# A helical minibinder against a Spo0E-like protein

The target is a Spo0E-like sporulation regulatory protein from Caloranaerobacter azorensis, or possibly one domain of it: MDLLQSIRQAEIQLEVAESIFNHAEDPELIDIAIIDMLSAEKKLNRLRKLAKKEGVKSGNYITSFR

The starting design is an 87-residue minibinder: SPSEFEVVAEFVGAVLRAAMERGITSEEEVLSLLEEAEADLRRRLERLKRSGELSEEQVERVYEAGMKKAETLLKGVARIQRAEAAQ

Structure prediction before any mutation:
Amino acid sequence: MDLLQSIRQAEIQLEVAESIFNHAEDPELIDIAIIDMLSAEKKLNRLRKLAKKEGVKSGNYITSFR
Amino acid sequence: SPSEFEVVAEFVGAVLRAAMERGITSEEEVLSLLEEAEADLRRRLERLKRSGELSEEQVERVYEAGMKKAETLLKGVARIQRAEAAQ
Repeated sequence: MDLLQSIRQAEIQLEVAESIFNHAEDPELIDIAIIDMLSAEKKLNRLRKLAKKEGVKSGNYITSFR
Repeated sequence: SPSEFEVVAEFVGAVLRAAMERGITSEEEVLSLLEEAEADLRRRLERLKRSGELSEEQVERVYEAGMKKAETLLKGVARIQRAEAAQ
């Protein structure tokens, strides 16, 4: 699974969890939704940082570690 | 114009991101962030009311729903982040 596809899957997870959180009344379902929202945001943070590194490495810049 | 649901959902998303970025775990941090979130929501609702995008009654409903959801969210996030720190 490539990086962009992984980002899209995490975005979908976030969208689904946010919808559940905003519509659910069952306390257990709300709790699960919060867990899923946090998980998705953490995945997105890591994947976006990786995408930035991959873009920098594959771009036209040489890092200061030269 | 945004719907009432859209305003609440955007607000909830912003609160989630702030709670995660700050790593909140304590009740003190929950209350502090809740106060900040309330101030932000009030400013956004005042703008929407002034622009005519929301009525006074809609503003009241959004404020109540948004703050209730923010409190539920922040308490849940803090609990989860405490549990993760203990692992």

The site is a helical face of the target. Its hydrophobic middle includes F21, I34, I35, M37 and L38, and around that lie the polar N22 and H23 and the charged D31, E41 and K42. All structures here are computed models, and the binding outcomes are predictions drawn from them, not measurements.

The binder meets this face with helices 1 and 3. From helix 1, F5 lies against target N22 and H23, V12 against F21, and L16, R17 and M20 around E41. From helix 3, K69, T72 and L73 gather at target F21, V77 and I80 reach L38, and R79 and E84 form salt bridges with D31 and K42. Each step makes one binder mutation in the reference, meaning the best design so far, and compares the result with it.

## Step 1: E84→S

Binder E84, near the end of helix 3, forms a salt bridge with target K42. With serine there, the design ranks worse and the starting design remains the reference. S84 makes no steady contact with the target, probably because a short, neutral side chain can neither reach the lysine easily nor balance its charge.

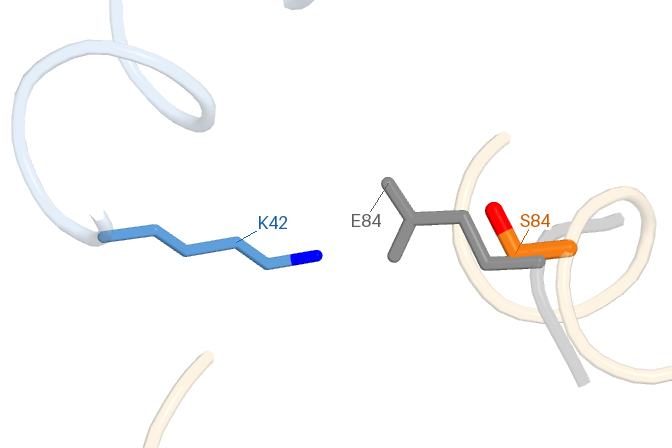
E84→S beside target K42, with the old side chain in gray, the new one in orange and target residues in blue. Only one of the repeated predictions is pictured each time, with dashes for its possible hydrogen bonds; the description keeps to bonds found in a majority of the models.

## Step 2: I80→T

Binder I80 nestles against target I34, I35 and L38. Predicted binding is far weaker with threonine, and the mutation is dropped. The binder adopts a different pose, in which T80 hydrogen-bonds to the backbone of target E25 and touches P27. Threonine keeps the branching of isoleucine but is smaller and polar, so it likely cannot hold the original hydrophobic patch. The new hydrogen bond does not make up for that.

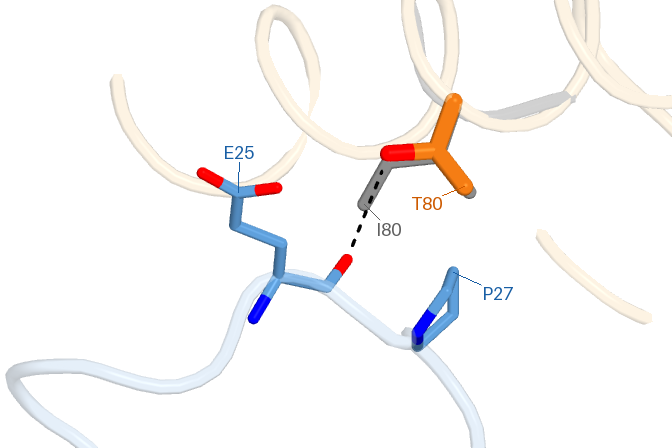
I80→T near target E25 and P27, with the old binder laid onto the new pose.

## Step 3: G76→L

Binder G76, in helix 3, only grazes target I34. Putting leucine here has a large negative predicted effect, so glycine stays. The variant cannot be placed on the target with confidence. Presumably the helices approach so closely here that a bulky side chain holds them apart, and what looks like an unused position is needed clearance.

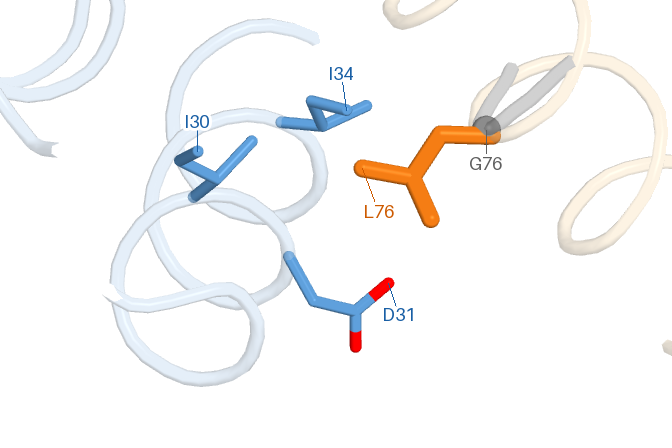
G76→L near target I30, D31 and I34, with the variant laid onto the earlier design's pose.

## Step 4: L16→M

In helix 1, binder L16 rests on target M37, L38 and E41. The methionine variant ranks about the same, and the reference keeps leucine. M16 touches the same residues, which suggests that a flexible hydrophobic side chain of similar size does the same job.

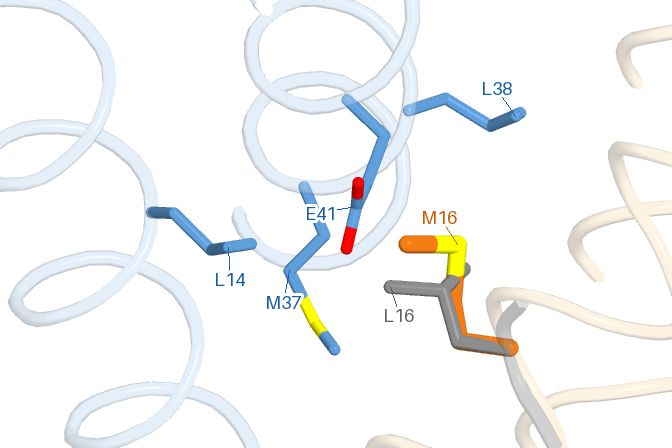
L16→M among target L14, M37, L38 and E41.

## Step 5: E84→Y

Tyrosine now replaces the binder glutamate that pairs with target K42. The design ranks far worse and is set aside. Y84 does lie against K42, but packing seems a poor substitute for charge pairing. Serine also gives up the salt bridge, and the contacts do not explain why tyrosine costs so much more.

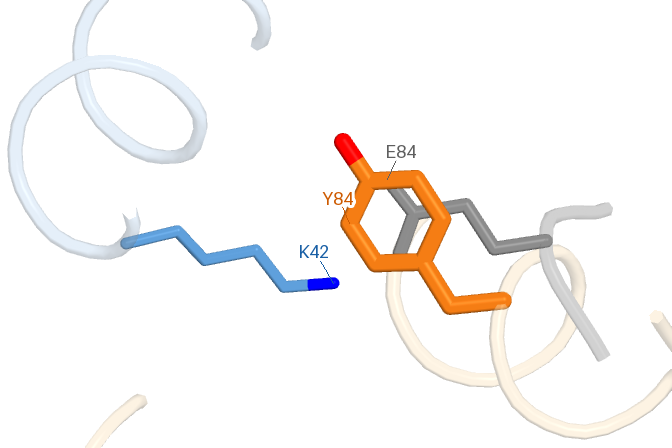
E84→Y next to target K42.

## Step 6: F5→E

Binder F5, early in helix 1, leans on target N22 and H23. With glutamate, predicted binding is stronger, and this design becomes the reference. E5 hydrogen-bonds to H23, and a carboxylate plausibly suits this polar edge better than an aromatic ring does. Binder E10, F11 and A14 also pick up contacts with F65, near the target's C-terminus, so the gain cannot be assigned to the hydrogen bond alone.

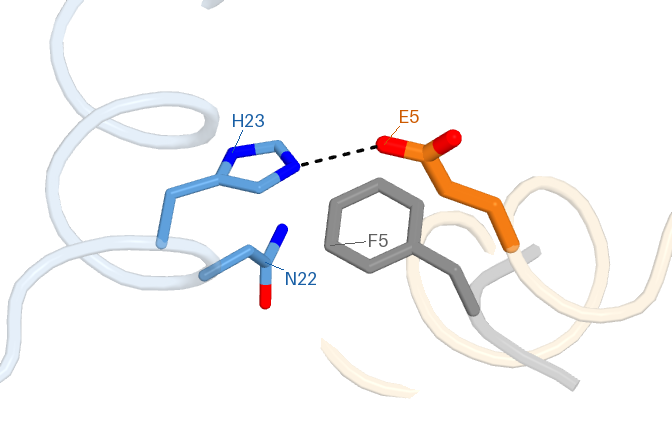
F5→E beside target N22 and H23.

## Step 7: K69→E

Binder K69 lies along target F21 and N22 and hydrogen-bonds to the N22 backbone. The predicted effect of reversing its charge is negative, so lysine is retained. E69 hardly reaches either residue, and helix 1 loses both the bond from E5 to target H23 and the contact of V12 with F21. Lysine offers a long aliphatic stem for the ring and a donor for a backbone carbonyl. Glutamate is shorter and cannot donate that bond, which may loosen this whole end of the interface.

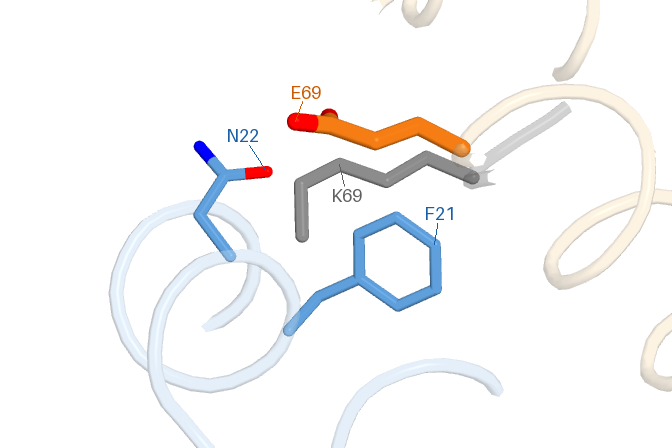
K69→E beside target F21 and N22.

## Step 8: L73→K

Binder L73 sits in the middle of the interface, against target F21 and I34. The lysine variant ranks far worse and is discarded. No reliable pose emerges for it. The likely cost is that of burying a charge among hydrophobic side chains.

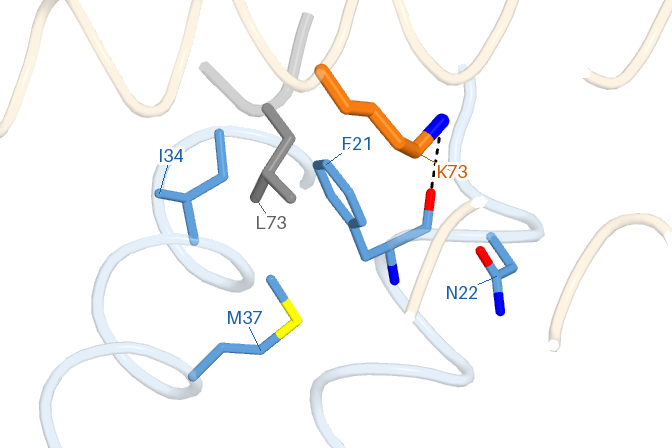
L73→K with target F21, N22, I34 and M37.

## Step 9: M20→V

In the current reference, binder M20 spreads over target L38, E41 and K42. Valine has a positive predicted effect, and the design carrying F5→E/M20→V takes over as the reference. V20 keeps E41 and K42 but gives up L38, which binder Q81 now contacts. The shorter, less flexible side chain may let the two helices settle more snugly around L38. The contacts of binder E10, F11 and A14 with target F65 disappear, so they seem dispensable for a good ranking.

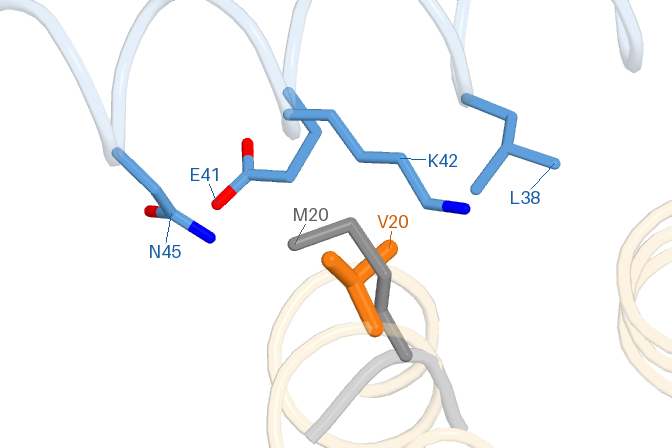
M20→V near target L38, E41, K42 and N45.

## Step 10: I80→V

Valine trims one carbon from binder I80, which covers target I34, I35 and L38. Predicted binding is weaker, and isoleucine stays. V80 holds on to L38 but no longer reaches I34 or I35. Together with the larger penalty for threonine, this suggests that the position needs both the length of isoleucine and its nonpolar character.

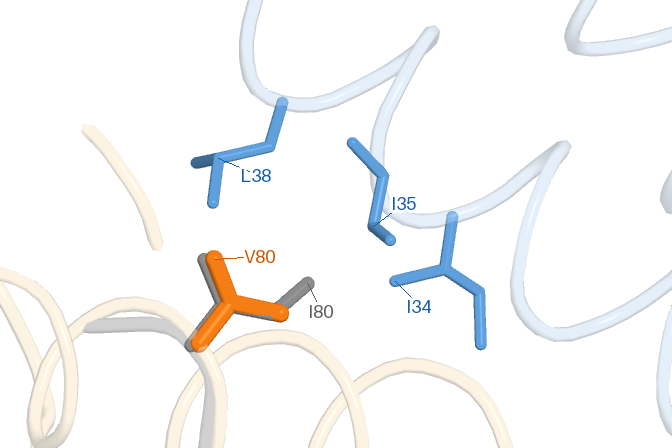
I80→V facing target I34, I35 and L38.

## Step 11: T72→I

Binder T72 touches the ring of target F21. Isoleucine leaves predicted binding essentially unchanged and is not carried forward. I72 contacts F21 just as threonine does and gains no new partner. Either branched side chain apparently serves, and extra hydrophobicity brings no evident benefit.

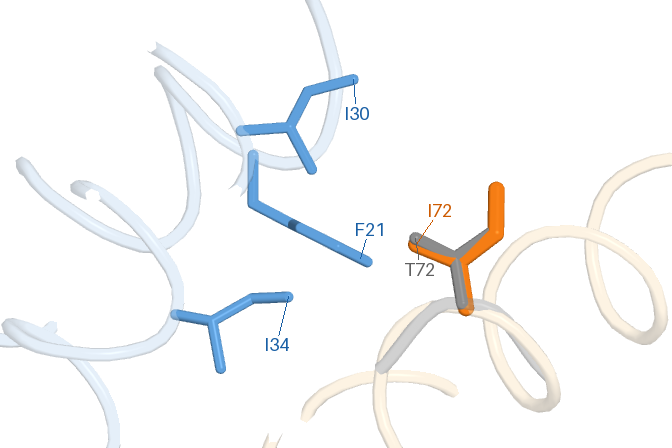
T72→I near target F21, I30 and I34.

## Step 12: L73→Y

Binder L73, which in this reference contacts target M37 as well as F21 and I34, is changed to tyrosine. The predicted effect is strongly negative, and leucine remains. As with lysine, the model finds no convincing placement for the binder. A large ring tipped with a hydroxyl is probably both too bulky and too polar for this pocket.

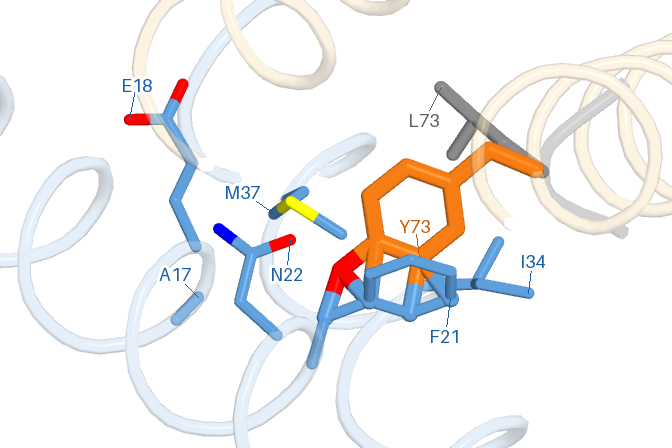
L73→Y amid target residues including F21, I34 and M37.

## Step 13: L73→F

Phenylalanine goes into the same spot, where binder L73 meets target F21, I34 and M37. It ranks worse, and the reference stands.

F73 keeps these partners, but the surrounding interface shifts. Binder E5 loses its hydrogen bond to target H23, V12 leaves F21 and Q81 leaves L38, while L16 gains L38, and E10 and A14 gain F65. The ring seems to fit only by displacing its neighbors. The penalty is milder than for tyrosine, which points to the hydroxyl as an added burden there.

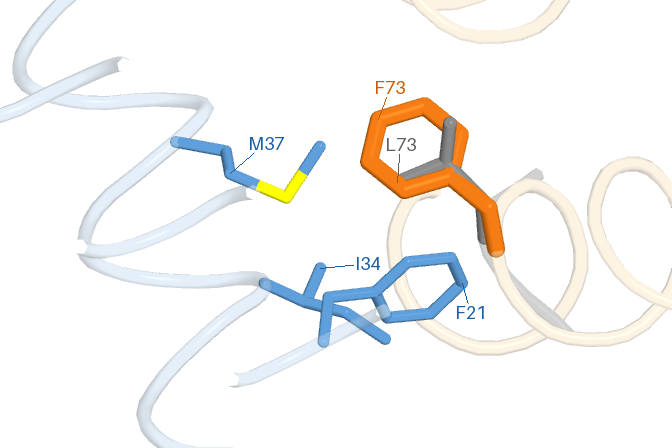
L73→F against target F21, I34 and M37.

## Step 14: E64→A

Binder E64 is in helix 3 and has no lasting contact with the target. With alanine the predicted effect is neutral, so the reference is unchanged. A64 does not engage the target either, which probably explains the indifference. Binder E5 gains some packing against target H23, without an evident benefit.

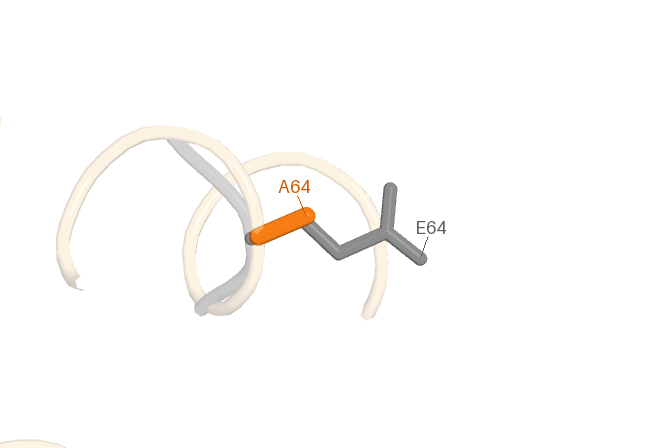
E64→A, with no target residue close enough to be drawn.

## Step 15: A65→T

The neighboring binder residue, A65, likewise has no steady partner on the target. The threonine variant ranks level with the reference and is not adopted. T65 also stays clear of the target, so this stretch of helix 3 appears to tolerate modest changes.

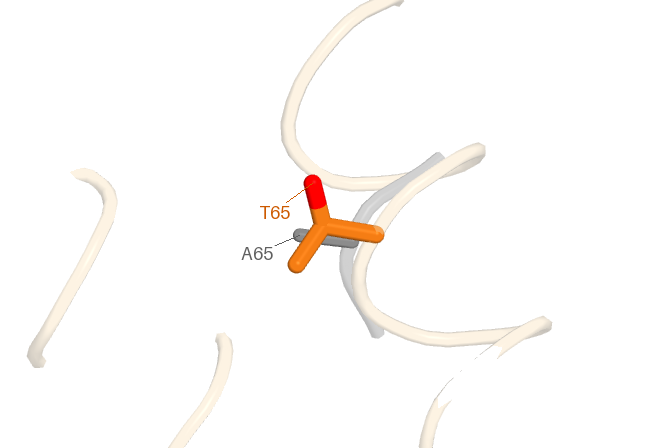
A65→T, with no target residue near enough to show.

## Step 16: L73→I

Here binder L73, in contact with target F21, I34 and M37, becomes its isomer isoleucine. Predicted binding is much weaker, and leucine is kept. I73 still touches F21 and M37 but loses I34. Size and hydrophobicity are nearly the same, so shape is the likely cause: isoleucine branches next to the backbone, whereas leucine forks farther out and can span the pocket.

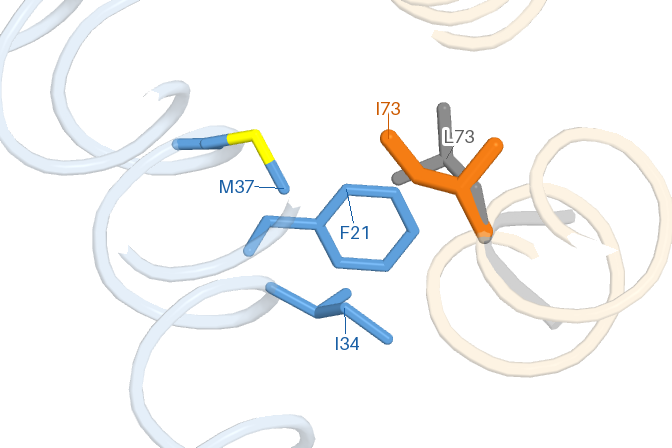
L73→I among target F21, I34 and M37.

## Step 17: E84→P

Proline replaces binder E84, the salt-bridge partner of target K42. The design ranks worse and is not kept. P84 has no steady target contact, and proline may also disturb the end of the helix. Serine, tyrosine and proline all remove the negative charge and all lose ground, so the salt bridge is the simplest shared explanation.

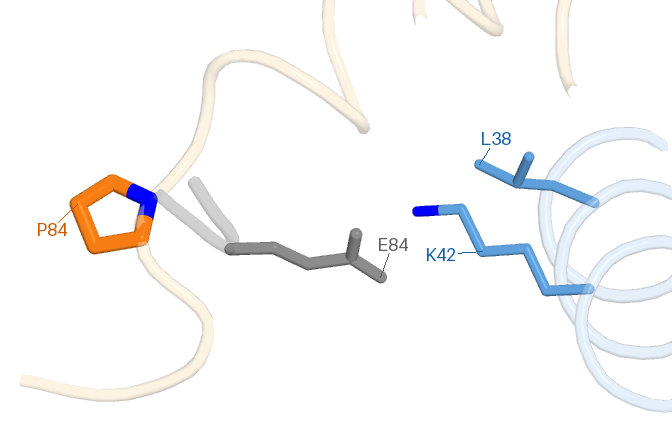
E84→P near target L38 and K42.

## Step 18: Q81→N

Binder Q81 rests against target L38. Shortening it to asparagine makes no clear difference to predicted binding, and the reference keeps glutamine. N81 hydrogen-bonds to target K42 instead, while binder V77 takes up contact with L38. The two arrangements appear to be an even trade.

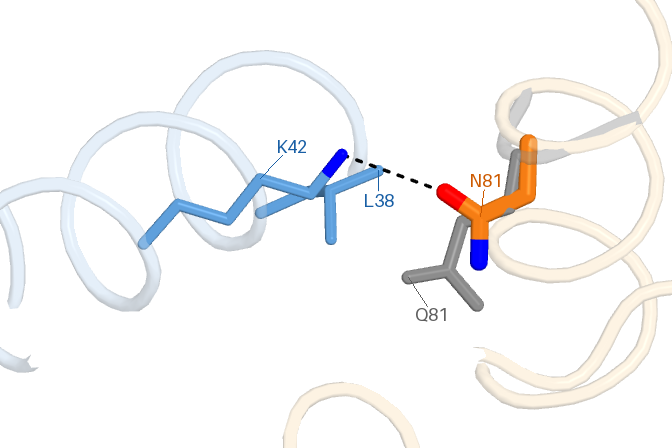
Q81→N beside target L38 and K42.

## The resulting design

The best design overall is the one from step 9, carrying F5→E/M20→V: SPSEEEVVAEFVGAVLRAAVERGITSEEEVLSLLEEAEADLRRRLERLKRSGELSEEQVERVYEAGMKKAETLLKGVARIQRAEAAQ

It ranks far better than the start, and its interface is modeled with confidence. Both retained mutations are in helix 1, at opposite edges of the site.

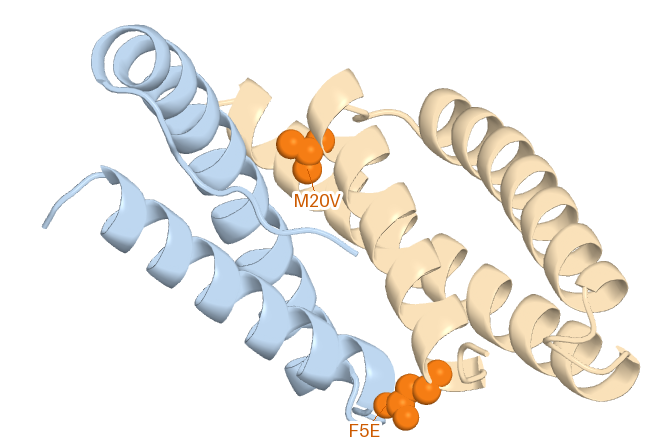
The whole final complex, with the target in pale blue, the binder in pale orange and the side chains that differ from the start as orange spheres.

## What this target wants from a binder

The predictions favor a closely fitted hydrophobic center supplied by helix 3. Binder position 73 needs leucine against target F21, I34 and M37, since charged, aromatic and even isomeric replacements all rank lower. Position 80 favors isoleucine, which spans target I34, I35 and L38. Glycine at 76 appears to leave the room needed for this close approach.

Around that center, the models prefer polar side chains with matching partners: binder K69 on target F21 and the N22 backbone, E84 opposite K42, and E5 at H23. At binder position 20, compact valine is favored over methionine beside target E41 and K42. Binder V12, R17 and R79 also contact the target, at F21, E41 and D31 respectively, but their importance is untested.

There is some latitude at binder positions 16, 72 and 81, and at 64 and 65 outside the interface, where the mutations tried are neutral. The predictions argue against bulk at 76, any of the tested departures from leucine at 73, a shorter or polar side chain at 80, charge reversal at 69, and loss of the acid at 84.